The antibody in this example covers a patch formed by two helical stretches, a proline-containing loop and the edges of two strands. The patch mixes greasy and aromatic side chains with acidic and basic ones, so a binder must satisfy both. The target is a putative quinol monooxygenase from Cyanophyceae, and the sequence shown may be one domain of it.

Target sequence: MSQQSLFVFACITPKSEHFEDALSAVESIIERTRAEAGCQNFSLYQALDRSCFYLFEEWITQEALNTHYEKPYTKAIFEKYKTWLACPPEIRKMNAVKG

Starting antibody, heavy then light variable domain: VH: QVQLPESGPRLVKPSETLSLTCSVSGESITRGIYYWTWIRQHPGKGLEWIGNIEYEGDAKYSPSLKTRLTISIDTSKNQFYLRLNSATAADTAVYYCARLVDAFMILFFEEFEDDVWGQGTTVTVSS VL: DIVMTQSPLSLPVTPGEPASISCRSSQSLLLWGKYNFLDWYLQKPGQSPQLLIYLASKRASGVPDRFSGSGSGTYFTLKISRVEAEDVGVYYCMQNLETPYTFGQGTKVEIK

Here is the predicted structure of the unmutated complex.
Amino acid sequence: MSQQSLFVFACITPKSEHFEDALSAVESIIERTRAEAGCQNFSLYQALDRSCFYLFEEWITQEALNTHYEKPYTKAIFEKYKTWLACPPEIRKMNAVKG
Amino acid sequence: QVQLPESGPRLVKPSETLSLTCSVSGESITRGIYYWTWIRQHPGKGLEWIGNIEYEGDAKYSPSLKTRLTISIDTSKNQFYLRLNSATAADTAVYYCARLVDAFMILFFEEFEDDVWGQGTTVTVSS
Amino acid sequence: DIVMTQSPLSLPVTPGEPASISCRSSQSLLLWGKYNFLDWYLQKPGQSPQLLIYLASKRASGVPDRFSGSGSGTYFTLKISRVEAEDVGVYYCMQNLETPYTFGQGTKVEIK
């Protein structure tokens, strides 16, 4: 039997006055997130026009992703996002087509 | 099954501290999508949220009680606590502990469990 | 603090008939133009409160489909399409957009 990672693509659209705050908050947790037992990839990108930023993530299981969402440092960001974001985060869960 | 029994003294003298324990059974208190919450209901009145705590110890309090209120958590005992200092007759109520789901976190989880409430314990503050 | 105001405060009902309860908030509960942070609870006689509706319109697990929630912003409605005897108790709306979370005064539903 084969194991398939869970991939996540997220698009985060801050209010313009909060773009740097929102981006820096995620940047500050990159190393801790990559150190989580189930994290295979956690990569942060910004749109060239700085209208939004993106995350590309890889987790060994859904449970590993759930554990990440429950981390205090992740929850702290989500709480701030209530006031920093212009719209809801867009989160897409994916499997590899060819692994 | 998750259960949240409340315990502590049911009679408290004025000026003393009202102390309650909520014991969480059936799951670990360390789930981060939940707020471990205290709510009270005065005799013949409606519900009043008084505060909550997350498992890492971050607590939030009702402003009307904040100066007298401490909510704390012990993850090793799977319990969280209410301390209300300088009790008065106005603090007489049924006290509930509850595991409430953060409605905002629902947006990120595909599955979550509903709220769980304790059965409530009546605390009377009188001489 | 966000003030929640329910109407009516007392609602005598006849089994089999519909019932409706309204809830108003002093501030909008709508986040991002999409999500309303408003829950409905039922407290049956002698019991702890139980969640009926979350995010204004979503039924909690195990809640019969005769219960429905609607509304947005500052005005919300809970409807029971056909009241049953087991539906008696006090209904509360609660906002959970910001602390302190606040409840309406309650609506006591009882059989005529």
């Amino acid at each position: 039997m084969s194991q398939q990672s869970l991939f996540v693509f997220a698009c985060i659209t801050p209010k313009s006055e909060h773009f740097e705050d929102a981006l820096s908050a995620v940047e500050s947790i990159i190393e801790r997130t990559r150190a989580e037992a189930g994290c295979q990839n956690f990569s942060l990108y910004q749109a060239l026009d700085r209208s939004c930023f993106y995350l590309f993530e890889e987790w060994i299981t859904q449970e590993a992703l759930n554990t990440h969402y429950e981390k205090p440092y992740t929850k702290a960001i989500f709480e701030k996002y209530k006031t920093w974001l212009a719209c809801p985060p867009e989160i897409r869960k994916m499997n590899a087509v060819k692994g | 099954q998750v259960q949240l029994p409340e315990s502590g003294p049911r009679l408290v003298k004025p000026s003393e501290t009202l102390s309650l324990t909520c014991s969480v059974s059936g799951e670990s208190i360390t789930r981060g999508i939940y707020y471990w919450t205290w709510i009270r209901q005065h005799p013949g009145k409606g519900l009043e949220w008084i505060g909550n705590i997350e498992y890492e110890g971050d607590a939030k309090y009702s402003p009307s009680l904040k100066t007298r209120l401490t909510i704390s958590i012990d993850t090793s005992k799977n319990q969280f606590y209410l301390r209300l200092n300088s009790a008065t007759a106005a603090d007489t109520a049924v006290y509930y502990c509850a595991r409430l789901v953060d409605a905002f976190m629902i947006l990120f989880f595909e599955e979550f469990e509903d709220d769980v409430w304790g059965q409530g314990t009546t605390v009377t503050v009188s001489s | 603090d966000i003030v929640m105001t329910q109407s009516p405060l007392s609602l005598p009902v006849t089994p089999g008939e519909p019932a409706s309860i309204s809830c108003r908030s002093s501030q909008s509960l709508l986040l991002w133009g999409k999500y309303n942070f408003l829950d409905w609870y039922l407290q049956k006689p002698g019991q702890s409160p139980q969640l009926l509706i979350y995010l204004a319109s979503k039924r909690a697990s195990g809640v019969p489909d005769r219960f429905s929630g609607s509304g947005s912003g500052t005005y919300f409605t809970l409807k029971i399409s056909r009241v049953e005897a087991e539906d008696v108790g006090v209904y509360y709306c609660m906002q959970n957009l910001e602390t302190p979370y606040t409840f309406g005064q309650g609506t006591k539903v009882e059989i005529k």

Numbering runs sequentially along each chain. On the target, the helices contribute residues between Gln62 and Lys82, the loop runs from Leu85 to Pro89, and the strands add Ile91 and Lys93. Heavy-chain CDR-H1 sits near Glu70 and Lys75, CDR-H3 lies across Tyr69 and Phe78, and light-chain CDR-L1 meets the loop.

Structures and rankings here are all computed, and no experiment has tested them. Each round makes one replacement in the current best design, the baseline. A replacement is carried forward only if it is predicted to beat the baseline; otherwise it is dropped.

Round 1: heavy I33E

Heavy Ile33, in CDR-H1, rests its greasy side chain against target Glu70. The replacement is glutamate. With I33E in place, the binder is predicted to underperform the baseline. Heavy Glu33 makes a backbone hydrogen bond to Glu70, but its like charge sits close by, and the salt bridge from heavy Arg31 to Glu70 is lost. Swapping a greasy group for an acid beside another acid is a likely cause.

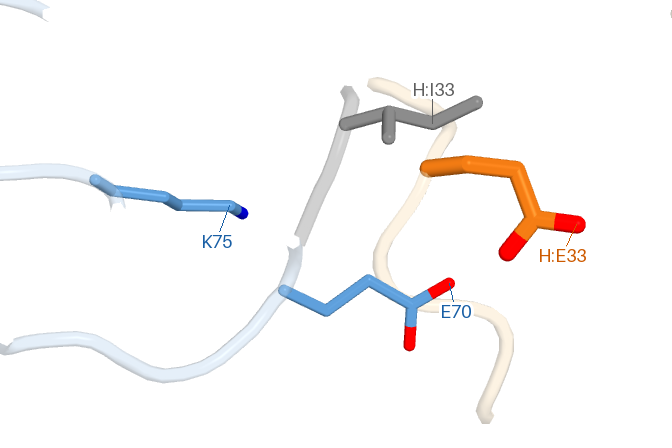
Heavy I33E near target Glu70 and Lys75, with the old side chain gray, the new one orange and the target's residues blue. The close-ups each come from a single predicted structure, whose polar contacts are dashed; only those that persist from model to model count as bonds in the text.

Round 2: heavy F108D

Heavy Phe108, in CDR-H3, lies against target Tyr69, Phe78, Pro89 and Ile91. Aspartate takes its place. The F108D variant's predicted binding to the target falls far below the baseline's. The model settles on no reliable placement, so there are no new contacts to read. Presumably a small charged group cannot replace a large greasy one on this surface.

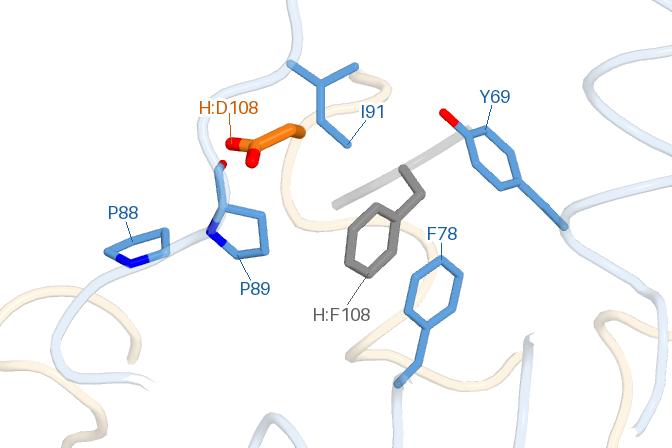
Heavy F108D laid onto the earlier design's pose, near target Tyr69, Phe78, Pro88, Pro89 and Ile91.

Round 3: heavy R31W

Heavy Arg31, in CDR-H1, touches target Glu70 and forms a salt bridge with it. The replacement, tryptophan, is large and aromatic but uncharged. In the R31W variant, recognition of the target is predicted to be far poorer. Heavy Trp31 makes only marginal contact with Asn66 and Glu70. Losing the positive charge opposite Glu70 probably matters.

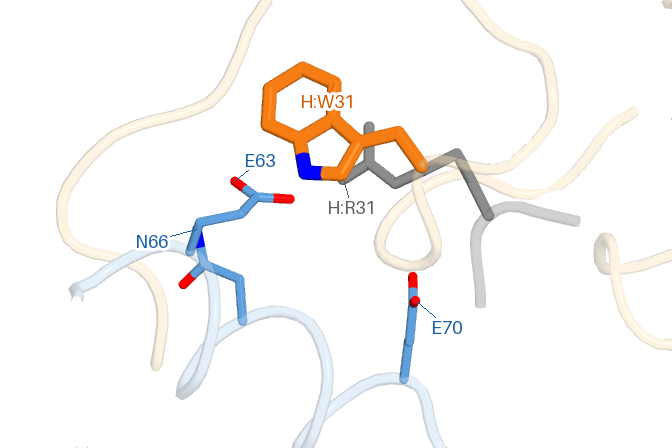
Heavy R31W near target Glu63, Asn66 and Glu70.

Round 4: heavy Y34Q

Heavy Tyr34, also in CDR-H1, has only a slight contact with target Lys75. Glutamine replaces it. With Y34Q in place, the binder is predicted to do worse than the baseline. Heavy Gln34 grazes Lys75 just as tyrosine did, while its neighbors change: heavy Arg31 loses its salt bridge with Glu70, heavy Gly32 its backbone hydrogen bond to Lys75, and heavy Met105 its contact with Tyr69. Light Leu31 gains Lys82. The harm therefore looks indirect, perhaps because an aromatic ring that supports the loop is gone.

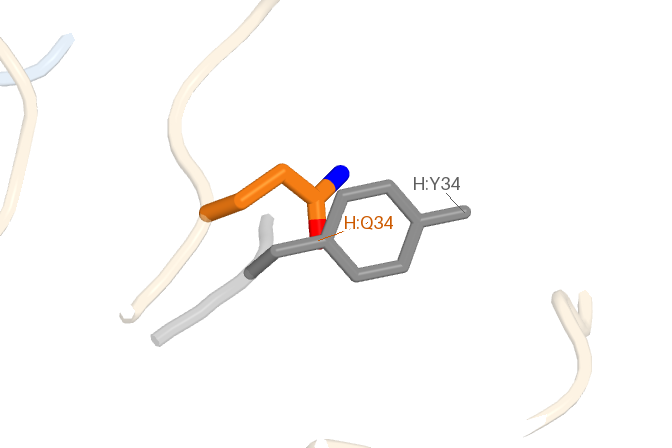
Heavy Y34Q, with the old binder laid onto the new pose and no target residue close enough to be drawn.

Round 5: heavy F108M

This round returns to heavy Phe108 and its neighbors Tyr69, Phe78, Pro89 and Ile91, now with methionine, which is greasy but not aromatic. The F108M variant's predicted binding to the target is on a par with the baseline's, so phenylalanine stays. Heavy Met108 keeps Phe78 and Ile91, and light Leu31 and Trp32 both reach Lys82. Beside the aspartate of Round 2, this suggests that the position needs greasiness more than a ring.

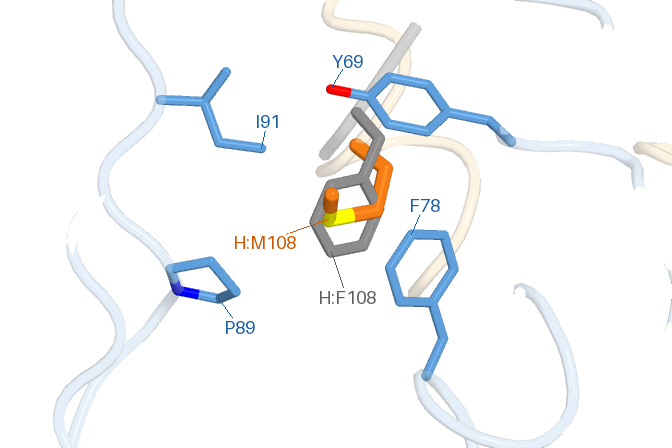
Heavy F108M near target Tyr69, Phe78, Pro89 and Ile91.

Round 6: light W32R

Light Trp32, in CDR-L1, covers target Leu85, Cys87, Pro88 and Pro89, and its side chain hydrogen-bonds to the backbone of Leu85. Arginine replaces it. In the W32R variant, recognition of the target is predicted to be much poorer. Again the model finds no dependable pose. A likely reason is that a charged, flexible chain is a poor substitute for a broad aromatic one against this greasy loop.

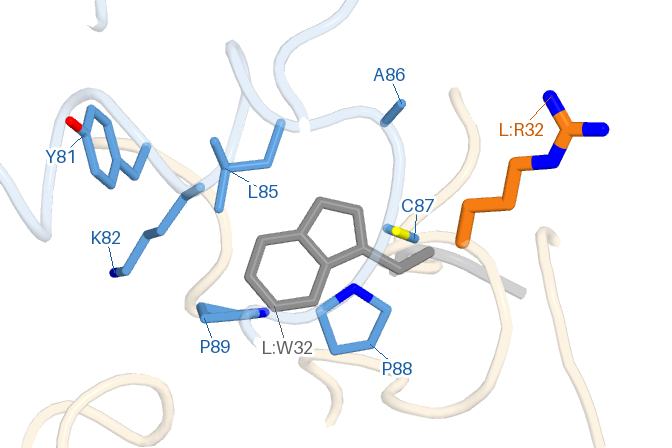
Light W32R near target Tyr81, Lys82, Leu85, Ala86, Cys87, Pro88 and Pro89.

Round 7: heavy T30I

Heavy Thr30, at the edge of CDR-H1, has no lasting contact with the target. The replacement is isoleucine. With T30I in place, the binder is predicted to match the baseline, and threonine is kept. Heavy Ile30 makes no lasting contact either, though light Leu31 now meets Lys82. Added greasiness probably counts for little where it meets nothing.

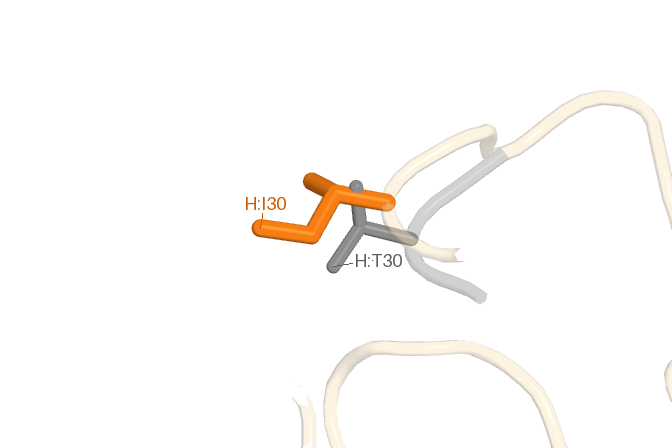
Heavy T30I, with no target residue close enough to be drawn.

Round 8: light K34E

Light Lys34, in CDR-L1, just reaches target Pro88. Glutamate reverses its charge. The K34E variant's predicted binding to the target parallels the baseline's, and lysine stays. Light Glu34 sits more firmly against Pro88, and light Leu31 and Trp32 gain Lys82, while Trp32 loses its hydrogen bond to Leu85. Proline carries no charge, which may be why the reversal is tolerated.

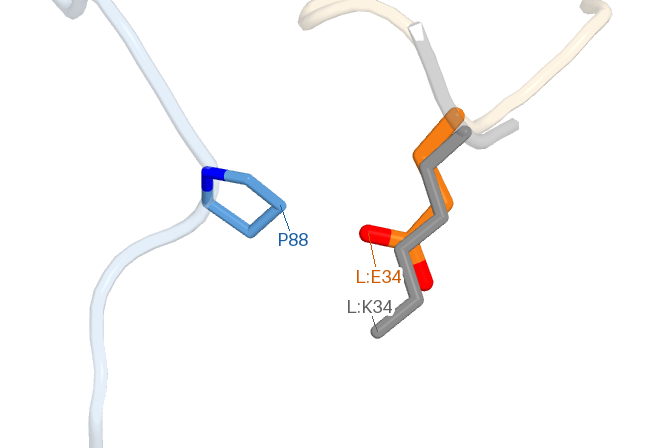
Light K34E near target Pro88.

Round 9: light W32Y

Light Trp32 is tested again, with the same contacts to Leu85, Cys87, Pro88 and Pro89. Tyrosine keeps an aromatic ring but is smaller. In the W32Y variant, recognition of the target is predicted to be poorer, though the drop is less severe than with arginine. Light Tyr32 holds Leu85, Cys87 and Pro88, loses Pro89, and hydrogen-bonds to the backbone of Tyr81 instead of Leu85. Heavy Phe108 also loses Tyr69. The smaller ring probably covers the loop less well.

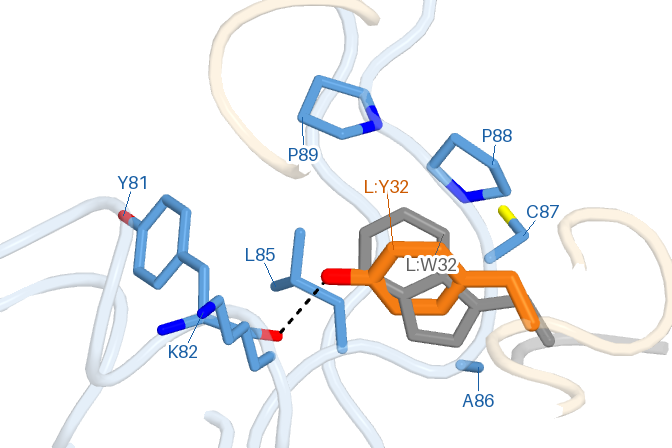
Light W32Y near target Tyr81, Lys82, Leu85, Ala86, Cys87, Pro88 and Pro89.

Round 10: heavy G32L

Heavy Gly32, in CDR-H1, offers a backbone hydrogen bond to target Lys75. Leucine adds a greasy side chain. With G32L in place, the binder is predicted to perform about as well as the baseline, so glycine remains. Heavy Leu32 bonds through its backbone to both Glu70 and Lys75 and touches Glu70 and Pro72. Heavy Asp102 gains a salt bridge with Lys75, while light Trp32 loses its hydrogen bond to Leu85. The contacts do not explain why these additions bring no gain.

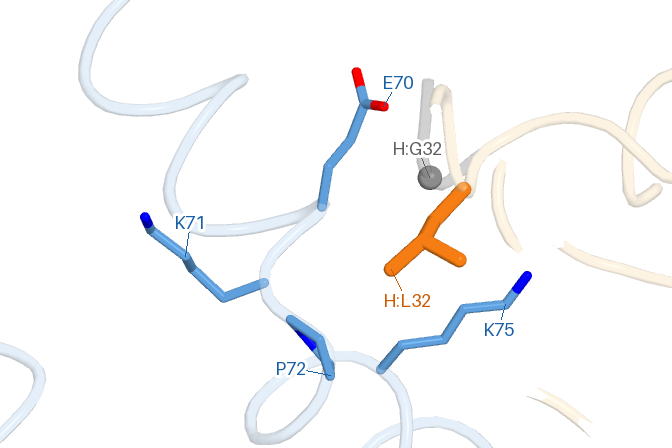
Heavy G32L near target Glu70, Lys71, Pro72 and Lys75.

Round 11: heavy F109V

Heavy Phe109, in CDR-H3, rests against target Asn66 and Tyr69. Valine is smaller but still greasy. The F109V variant's predicted binding to the target outperforms the baseline's, so Val109 is carried forward. It keeps both neighbors. Elsewhere, heavy Met105 gains Glu70, light Leu31 and Trp32 gain Lys82, and heavy Asp102 no longer crowds like-charged Glu79, though Trp32 loses its hydrogen bond to Leu85. Perhaps less bulk lets the surroundings settle better.

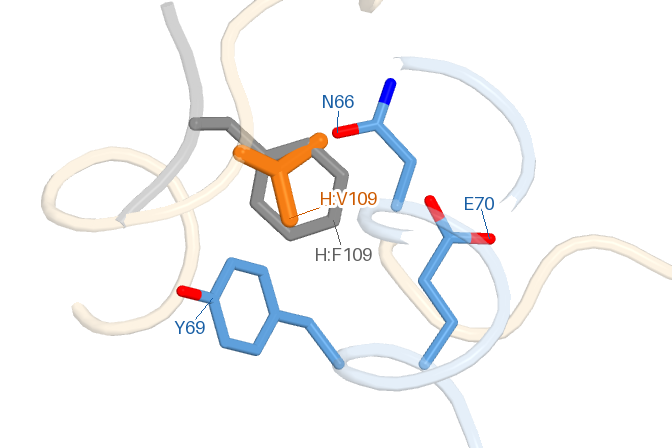
Heavy F109V near target Asn66, Tyr69 and Glu70.

Round 12: heavy V109P

The new heavy Val109, touching target Asn66 and Tyr69, now gives way to proline. In the V109P variant, recognition of the target is predicted to be poorer, and valine stays. Heavy Pro109 keeps Asn66 but loses Tyr69. Heavy Met105 loses Glu70 and Phe78, and heavy Glu110 loses its salt bridge with Lys93. Proline's rigid backbone may disturb the loop around it.

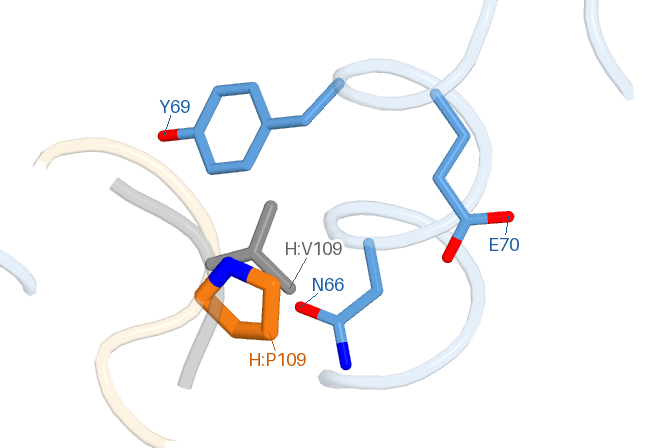
Heavy V109P near target Asn66, Tyr69 and Glu70.

Round 13: heavy E54R

Heavy Glu54, in CDR-H2, forms a salt bridge with target Lys75. Arginine reverses the charge. With E54R in place, the binder is predicted to fall short of the baseline. Heavy Arg54 lies against Lys75 with a matching positive charge. Heavy Asp102 picks up a salt bridge with Lys75, but heavy Val109 loses Asn66. Repulsion between like charges is the probable cause.

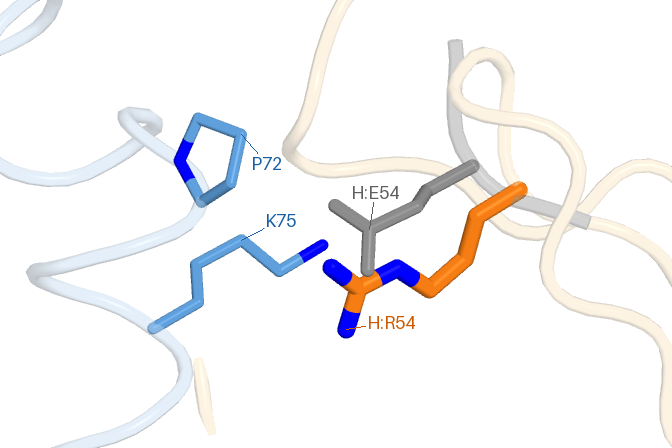
Heavy E54R near target Pro72 and Lys75.

Round 14: light W32I

In the current baseline, light Trp32 covers target Lys82, Leu85, Cys87, Pro88 and Pro89. Isoleucine is greasy but has no ring. The W32I variant's predicted binding to the target lags far behind the baseline's. Light Ile32 keeps only Cys87 and Pro88. Greasiness alone seems not to be enough here; the size of the aromatic side chain likely matters too.

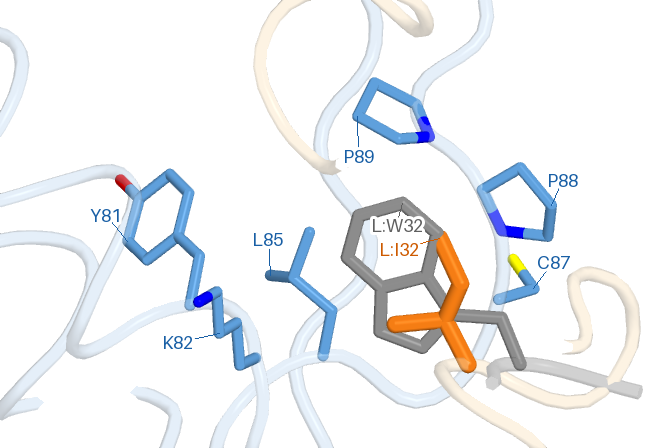
Light W32I near target Tyr81, Lys82, Leu85, Cys87, Pro88 and Pro89.

Round 15: heavy I33S

Heavy Ile33, against target Glu70, is replaced by serine, which is small, polar and uncharged. In the I33S variant, recognition of the target is predicted to be poorer. Heavy Ser33 gains a hydrogen bond with Glu70, yet heavy Arg31 loses its salt bridge there. Since no like charge is involved this time, the missing greasy bulk is the likelier fault.

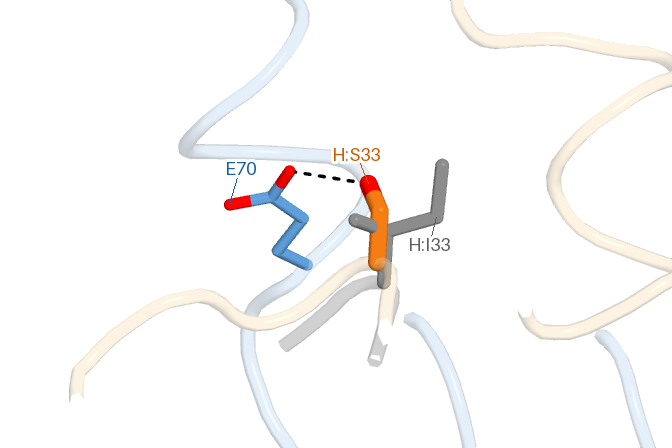
Heavy I33S near target Glu70.

Round 16: heavy F104L

Heavy Phe104, in CDR-H3, touches target Phe78 and Lys82. Leucine is greasy without a ring. With F104L in place, the binder is predicted to outperform the baseline, and Leu104 joins Val109 in the design. It keeps both neighbors. Heavy Tyr35 gains a hydrogen bond with Lys75, while heavy Met105 loses Glu70. The smaller side chain may simply fit better, though the contacts do not settle it.

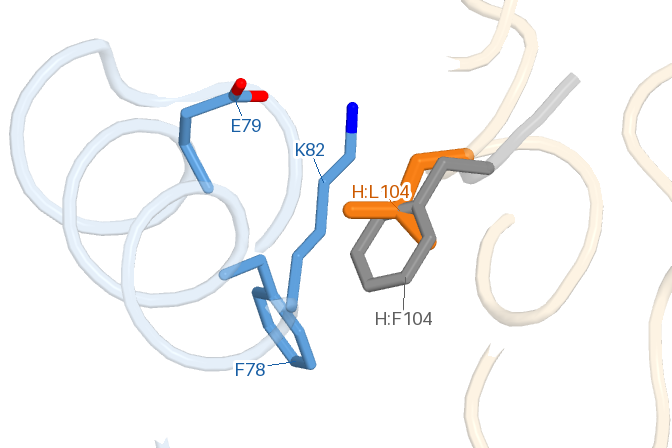
Heavy F104L near target Phe78, Glu79 and Lys82.

Round 17: heavy I33N

Heavy Ile33, still resting on target Glu70, is now replaced by asparagine. The I33N variant's predicted binding to the target is far weaker than the baseline's. Heavy Asn33 has only faint contact with Tyr69, Glu70 and Lys75. Heavy Arg31 loses its salt bridge with Glu70, heavy Tyr35 its hydrogen bond with Lys75, and heavy Phe108 its contact with Tyr69. As with serine, a polar side chain probably cannot stand in for a greasy one.

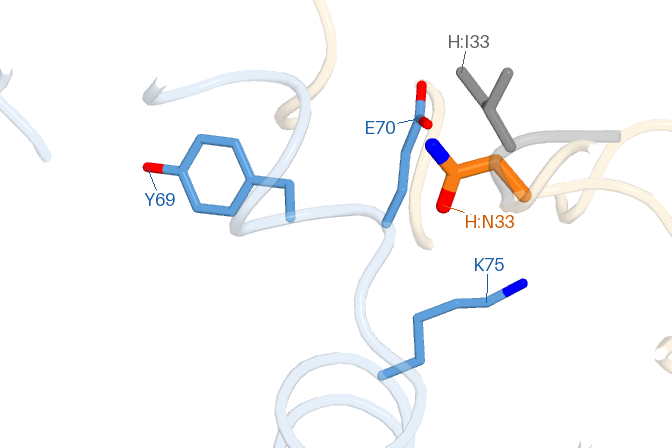
Heavy I33N near target Tyr69, Glu70 and Lys75.

Round 18: heavy E111N

Heavy Glu111, late in CDR-H3, has no lasting contact with the target. Asparagine removes its negative charge. In the E111N variant, recognition of the target is predicted to be better, and Asn111 is carried forward. It only grazes Gln62 and Asn66. Such slight contacts do not account for the gain; relief of charge in an acidic stretch of the loop is one possibility.

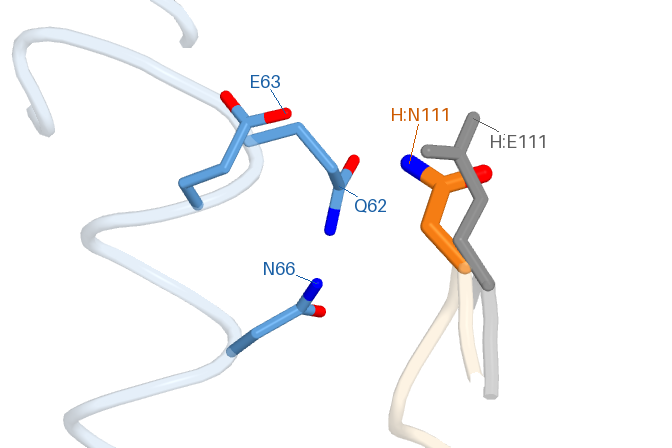
Heavy E111N near target Gln62, Glu63 and Asn66.

What this target wants from a binder

The best design carries heavy F104L, F109V and E111N, and it is predicted to bind far better than the starting antibody.

Final antibody: VH: QVQLPESGPRLVKPSETLSLTCSVSGESITRGIYYWTWIRQHPGKGLEWIGNIEYEGDAKYSPSLKTRLTISIDTSKNQFYLRLNSATAADTAVYYCARLVDALMILFVENFEDDVWGQGTTVTVSS VL: DIVMTQSPLSLPVTPGEPASISCRSSQSLLLWGKYNFLDWYLQKPGQSPQLLIYLASKRASGVPDRFSGSGSGTYFTLKISRVEAEDVGVYYCMQNLETPYTFGQGTKVEIK

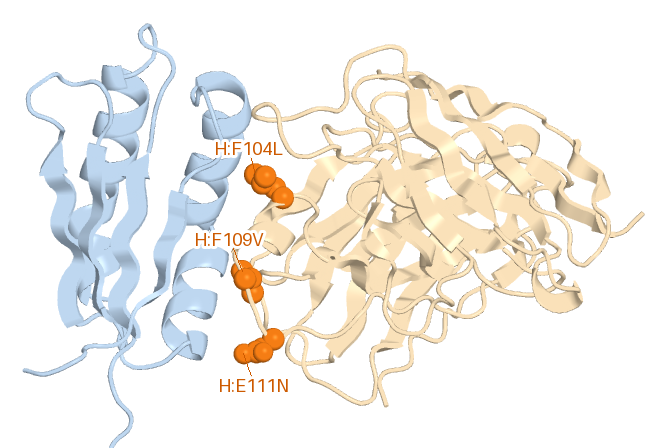
The whole final complex, with the target pale blue, the binder pale orange and the side chains that differ from the start shown as orange spheres.

The predictions favor a large aromatic side chain at light position 32, over the loop from Leu85 to Pro89. Tryptophan outranks tyrosine, isoleucine and arginine there. Its hydrogen bond to Leu85 seems less important, since it disappears in variants that hold level or improve.

Heavy position 108, facing Phe78 and Ile91, favors a greasy side chain, aromatic or not, and a charge there is best avoided. Heavy position 33 also favors greasiness: glutamate, serine and asparagine all rank lower, even when they hydrogen-bond to Glu70. At heavy positions 104 and 109, the smaller greasy side chains outrank phenylalanine, but proline at 109 does not suit the loop.

Charge should complement the target. A positive side chain at heavy position 31 suits Glu70, though only tryptophan was tried against it. A positive one at heavy position 54 is best avoided near Lys75. Heavy Glu110 pairs with Lys93 in the final model, but no round replaces it directly.

Finally, contacts are an imperfect guide. Heavy G32L adds several without a predicted gain, while heavy E111N improves the prediction with hardly any.